The nanobody covered one face of a KTSC domain-containing protein from Bacteroidota, where exposed β-strands and a short loop lie beside a helix. This surface mixes charged and hydrophobic side chains with accessible backbone.

Target: MIKHLHIIFFLFLAACNSGGSNPENADRISCGHIPENFSSYHEAISVIEKSDFKYSDDVNTTRSSWIRGARFYSCSGNEGYFIIETDNGIYIHKNMPVHVWNAFKTADSFGRFYNAYIKNNYQLLLN

Starting nanobody: QVQLQESGGGLVQAGGSLRLSCAASGTSISLYRNGWYRQAPGKERELVAGIFILGGTKYADSVKGRFTISRDNAKNTVYLQMNSLKPEDTAVYYCAVWRRLGEPGSPPEDYWGQGTQVTVSS

In silico complex, binder last:
Amino acid sequence: MIKHLHIIFFLFLAACNSGGSNPENADRISCGHIPENFSSYHEAISVIEKSDFKYSDDVNTTRSSWIRGARFYSCSGNEGYFIIETDNGIYIHKNMPVHVWNAFKTADSFGRFYNAYIKNNYQLLLN
Amino acid sequence: QVQLQESGGGLVQAGGSLRLSCAASGTSISLYRNGWYRQAPGKERELVAGIFILGGTKYADSVKGRFTISRDNAKNTVYLQMNSLKPEDTAVYYCAVWRRLGEPGSPPEDYWGQGTQVTVSS
């Protein structure tokens, strides 16, 4: 578990391969400055993309028939944002415990686990 | 305003290779699903390859093992490397970005390039 978090720091940002920069003039957001509330999913996903979380992790979803990606981002290491991409769209959850994330990663079915334990919980409420 | 511009098309012999590029402006491609579609004369437009927002990839069965989609976030550009080209790959190739946010009432968002011709001669 802990070793996966370390590995994630190096590779997750391989997608960031990041050394890359968005051609827009983006400022990165540190953990102490991430807004607590958002007015839309559009705002939330943009802020999360710009944020330097202390912990981040993902899981290979190639074995799923309809889950196309899932990521966990945390400042505290105890709870965080969970983002899941399905054929139907992107869903964002807040305050999800790390132990739920760890159980999701090892679930027999990502879709059944999501529907049973995550979908109706940890809602990102919009203001 | 989001704009997509394809390049890299052209005429190539069967068995050859081409690399298509799609330069985006007005948004970050990392916030969208990115895809290459193609349309041959008399046929419907079909997805060739896609990158999901969170990084997974998908390919049409007809191109698996021959085509590779990738993106470079620093250049805000999506690529399609096409190897072992066949006459059946002849089509106009379109770059597209797409997403659907799961917020109730959010419309799907999609943007398309103008297309670039790929012609594979036997």

All structures and binding effects described here were computed, and none was tested experimentally. Numbering is sequential along each chain and follows no antibody scheme. Mutations always refer to the nanobody, and each variant was compared with the baseline, the best design up to that point.

## Variant 1: K58E

K58, in CDR2, had no lasting contact with the target. Reversing its charge was predicted to improve binding, and K58E entered the baseline. E58 made no stable contact either, so the interface did not explain the gain.

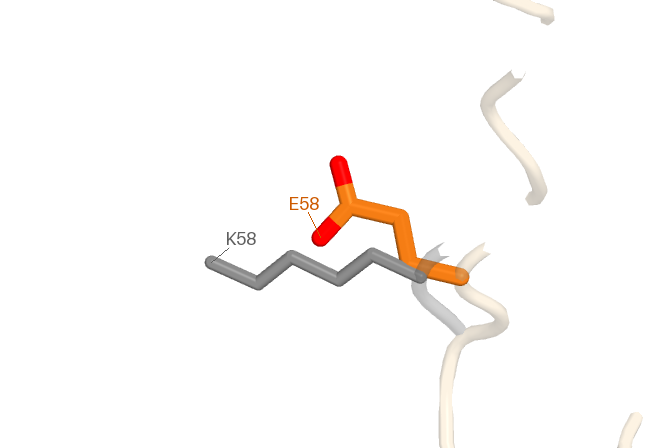
K58E, with no target residue near enough to draw; close-ups show old side chains in gray, new ones in orange and target residues in blue. The close-ups each come from a single predicted structure, whose polar contacts are dashed; the text follows the consensus of the predictions, so the two can differ.

## Variant 2: N34K

N34, in CDR1, also lacked a persistent partner. The lysine variant ranked about the same and was not kept. K34 found no partner, but elsewhere the nanobody's S30 and L31 released target E49, L31 met target H42, and L101 left target Y41. These changes may have roughly canceled.

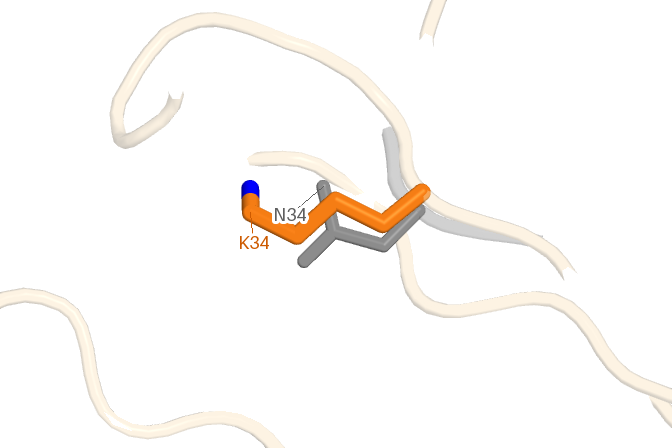
N34K, with no target residue within drawing range.

## Variant 3: R33Y/R99E/R100I

In CDR1, R33 formed a salt bridge with target E85 and a hydrogen bond to the T86 backbone. In CDR3, R99 hydrogen-bonded to target H42, and R100 paired backbone to backbone with target I90.

This combination was predicted to bind far worse. The pose shifted, Y33 lost the arginine's contacts, and E99 merely rested against H42. I100 retained the backbone pairing and touched target G89. Losing polar bonds and positive charge near the acidic E85 plausibly contributed.

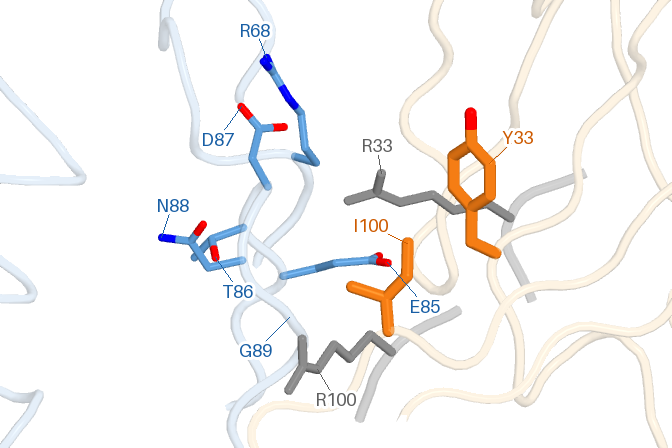
R100I and R33Y near target R68 and E85 through G89.

## Variant 4: N34V/G105Y

Neither N34 nor CDR3's G105 consistently touched the target. The pair of mutations was computed to be unfavorable. Both new residues stayed out of contact while the pose shifted: the nanobody's W98 and R100 reached the target around N88, and E103 left target L126. These contacts offered no clear explanation.

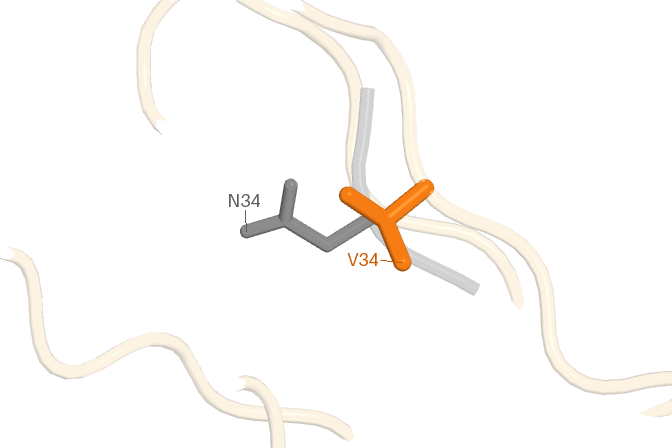
N34V, with no target residue close enough to show.

## Variant 5: F52R/I53L

In CDR2, F52 lay against target R68 and E85. I53 contacted target E85 and I90, and its backbone hydrogen-bonded to E85. The variant ranked far worse, with no reliable binding pose. An aromatic ring can cover the flat or nonpolar parts of charged side chains, and losing that fit may have hurt, although I53L could also have been responsible.

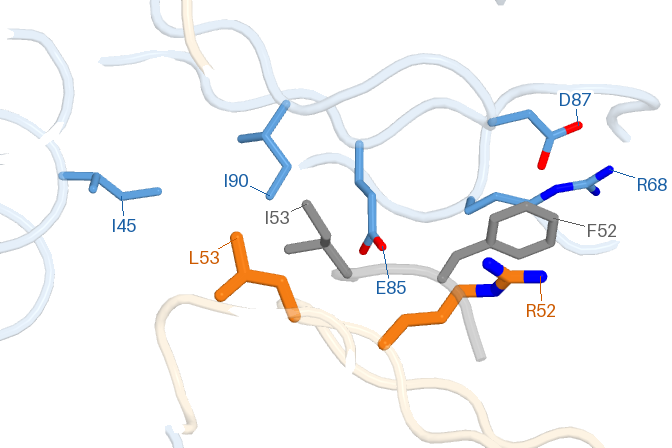
F52R and I53L near target I45, R68, E85, D87 and I90.

## Variant 6: F52R/I53N/L101Q

The same CDR2 positions changed along with CDR3's L101, which nestled against Y41, H42 and I45 on the target helix. Predicted binding was much worse, and the complex could not be modeled with confidence. Three hydrophobic residues had become polar, probably weakening packing on both strands and helix.

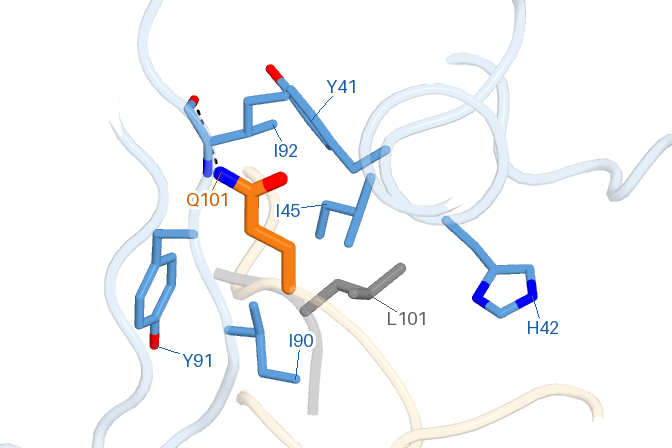
L101Q beside target Y41, H42, I45 and I90 through I92.

## Variant 7: L31M/L54K/G102M

CDR1's L31 touched target I45, S46 and E49. CDR2's L54 covered target G69, A70, R71, I83 and E85, with its backbone bonded to R71 and E85. CDR3's G102 paired with the target I90 backbone.

The mutations were computed to be strongly unfavorable, leaving the pose uncertain. A lysine on a partly hydrophobic patch beside target R71 was a plausible cause, though it was not isolated.

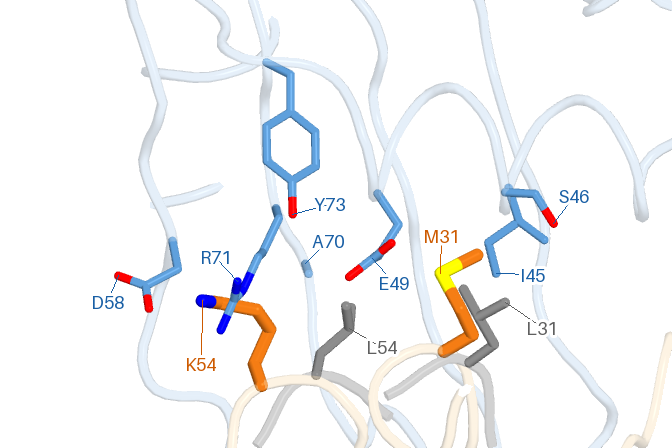
L54K and L31M laid onto the baseline pose, near target I45, S46, E49, A70 and R71.

## Variant 8: S30H/F52D/R100Y

CDR1's S30 hydrogen-bonded to target E49, F52 covered target R68 and E85, and R100 bonded to the target I90 backbone. This variant ranked far below the baseline and yielded no dependable pose. Both a positive and a negative replacement for F52 had now accompanied large losses, suggesting that its ring mattered, although other mutations were always present.

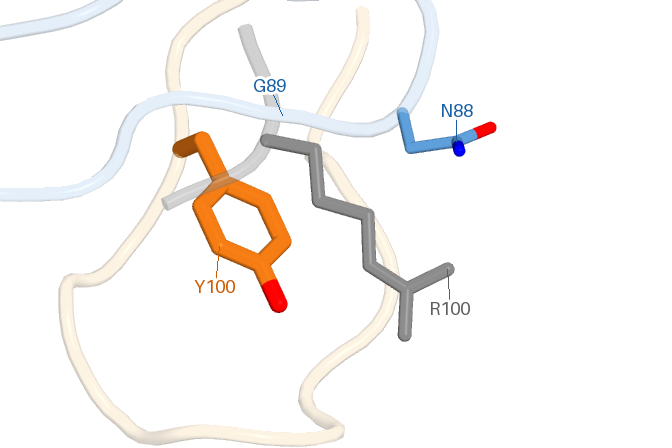
R100Y laid onto the baseline pose, near target N88 and G89.

## Variant 9: R33H/L54V

R33 engaged target E85 and T86, while L54 spanned the strand surface around target A70 and I83. The variant was predicted to bind far worse, and its placement was unresolved. Both replacements were shorter and may have failed to reach their partners; histidine is also mostly uncharged at neutral pH.

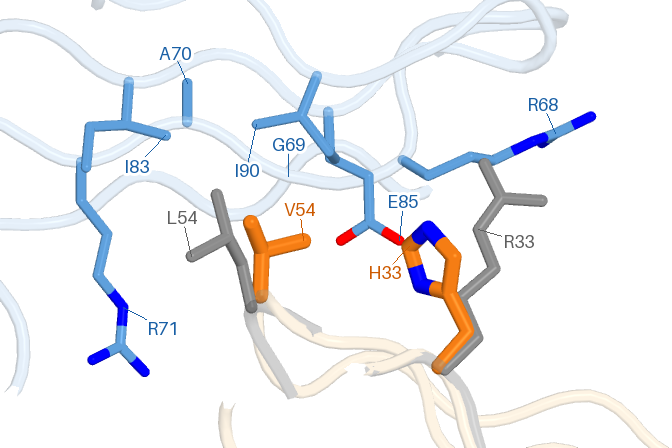
L54V and R33H laid onto the baseline pose, near target R68 through R71, I83, E85 and I90.

## Variant 10: G102L/E103N/D110E

All three positions lay in CDR3. G102 offered only its backbone bond to target I90, E103 touched target Y41 and L126 and bonded to the Y41 backbone, and D110 had no regular partner. The variant ranked better, and all three mutations joined K58E in the baseline.

In a shifted pose, L102 kept the backbone bond and added packing along target N88 through Y91. N103 touched target Y41, Y91 and I92 and hydrogen-bonded to the I92 backbone. E110 remained out of contact, while the nanobody's E109 replaced R99 in bonding to target H42. A closer fit along the strand probably helped, but no single mutation could be credited.

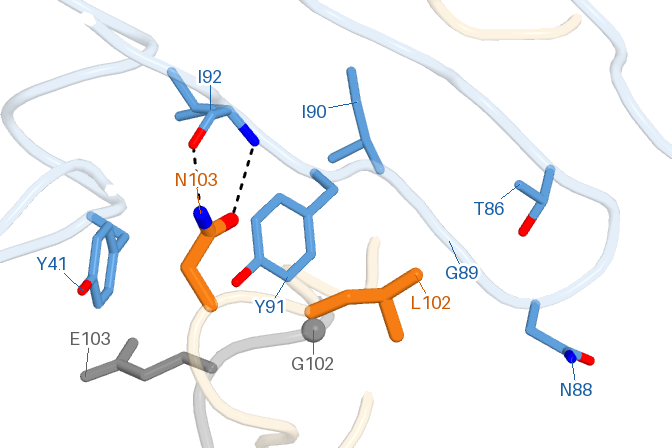
E103N and G102L near target Y41, T86 and N88 through I92.

## Variant 11: S28E/L101S/L102W

CDR1's S28 only grazed target E49. L101 contacted target Y41, H42 and I90, and L102 lay along the target strand, bonded to I90. The set was computed to be highly unfavorable.

The nanobody adopted a different pose. S101 lost contact, and W102 took over the helix patch without the I90 backbone bond. E28 formed a salt bridge with target K50, which apparently could not compensate for the disrupted CDR3.

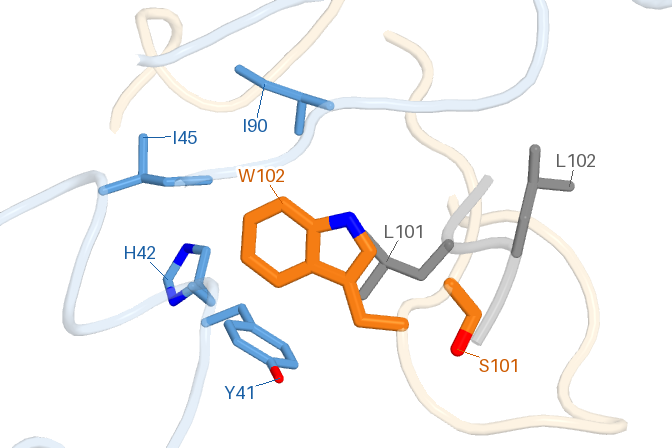
L102W and L101S near target Y41, H42, I45 and I90, with the old binder laid onto the new pose.

## Variant 12: N103F

N103 sat against target Y41, Y91 and I92 and bonded to the I92 backbone. Phenylalanine alone was predicted to make binding far worse. It still touched both tyrosines, but the hydrogen bond vanished and the pose shifted. Despite its aromatic neighbors, this position seemed to need a polar side chain able to bond to target backbone, as both glutamate and asparagine had done.

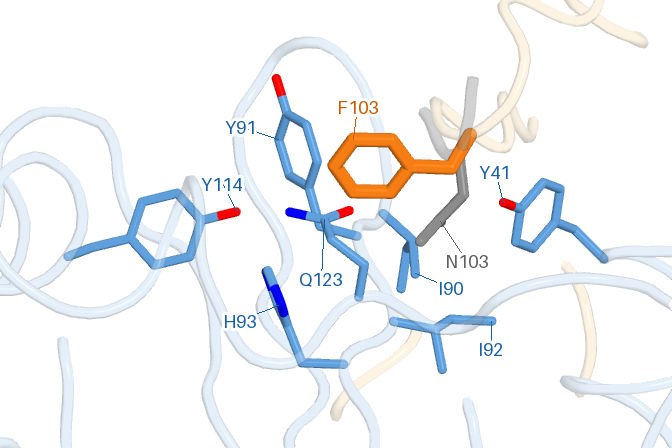
N103F among target Y41, I90, Y91, I92 and H93.

## Variant 13: G56S/L101F

CDR2's G56 had no sustained contact, and L101 leaned on target Y41, H42 and I90. The pair was computed to be favorable, and both were carried forward. The pose shifted, S56 hydrogen-bonded to the target R68 backbone, and F101 extended its packing to target I45 and I92. The larger ring probably filled the space between helix and strand better, though the serine may have contributed too.

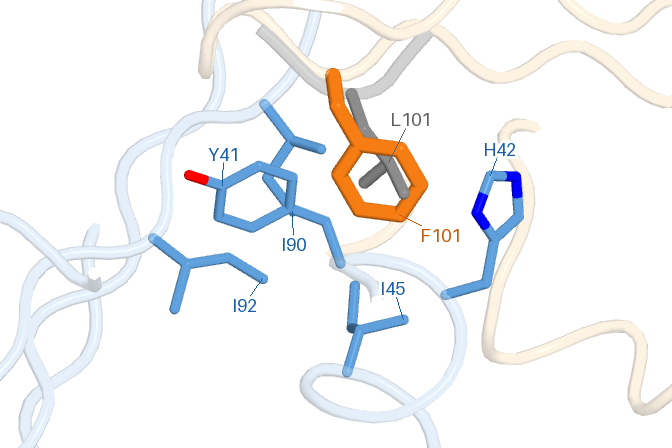
L101F among target Y41, H42, I45, I90 and I92.

## Variant 14: F52K/R99S/N103W

F52 rested on target R68 and E85, R99 on target H42, and N103 on target Y41 and Y91, with its bond to I92. The variant ranked far worse, and no trustworthy pose emerged. It repeated two suspect changes: a charge in place of the ring at 52, and a bulky aromatic at 103.

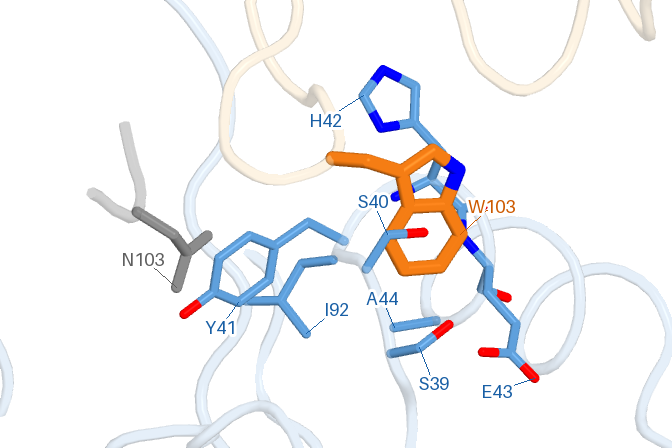
N103W laid onto the baseline pose, near target S39 through A44 and I92.

## Variant 15: S30I/L54F

S30 hydrogen-bonded to target E49, and L54 covered the patch around target A70 and I83. Predicted binding was essentially unchanged, so the baseline stayed. I30 traded the hydrogen bond for packing against E49, F54 preserved the leucine's contacts, and the nanobody's R99 regained its bond to target H42. Position 54 appeared to accept a larger hydrophobic residue, unless opposing effects canceled.

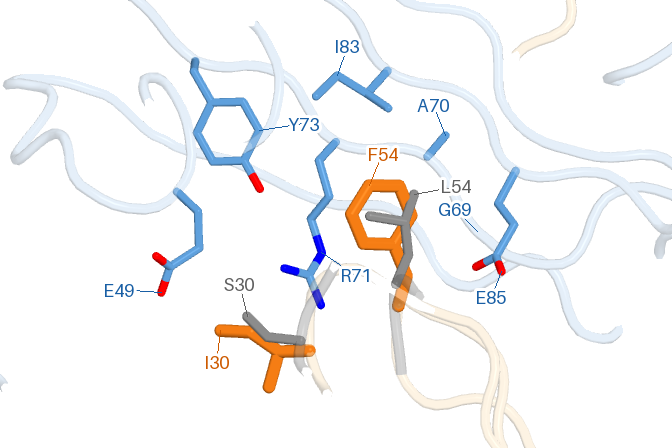
L54F and S30I near target E49, G69 through R71, I83 and E85.

## What the predictions favor

The best design was variant 13, carrying G56S/K58E/L101F/G102L/E103N/D110E. It ranked far better than the starting nanobody, and its interface was modeled with confidence.

Final nanobody: QVQLQESGGGLVQAGGSLRLSCAASGTSISLYRNGWYRQAPGKERELVAGIFILGSTEYADSVKGRFTISRDNAKNTVYLQMNSLKPEDTAVYYCAVWRRFLNPGSPPEEYWGQGTQVTVSS

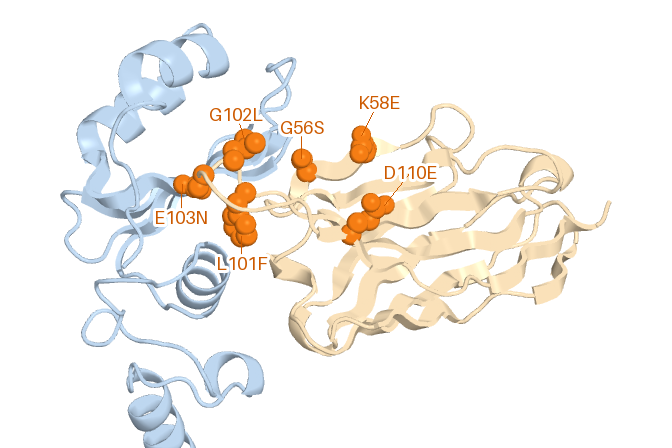
The final complex, with the target in pale blue, the nanobody in pale orange and side chains differing from the start as orange spheres.

The predictions favored a CDR3 running along the target strand, with the backbones of nanobody positions 100 and 102 bonded to target I90. Phenylalanine suited 101, between helix and strand, leucine suited 102, and asparagine at 103 reached the target I92 backbone.

In CDR2, they favored keeping F52 and I53 against target E85, with leucine or phenylalanine at 54 over target I83. Serine at 56 added a bond to the target R68 backbone, and glutamate at 58 helped for unexplained reasons. In CDR1, the best design retained L31 on the helix and R33, now bonded to the backbone of target T86 and D87.

The clearest change to avoid was phenylalanine at 103. Charged residues at 52, lysine or valine at 54, polar residues at 101 and replacement of R33 also accompanied much weaker predicted binding, but only in combinations, so their individual costs remained uncertain.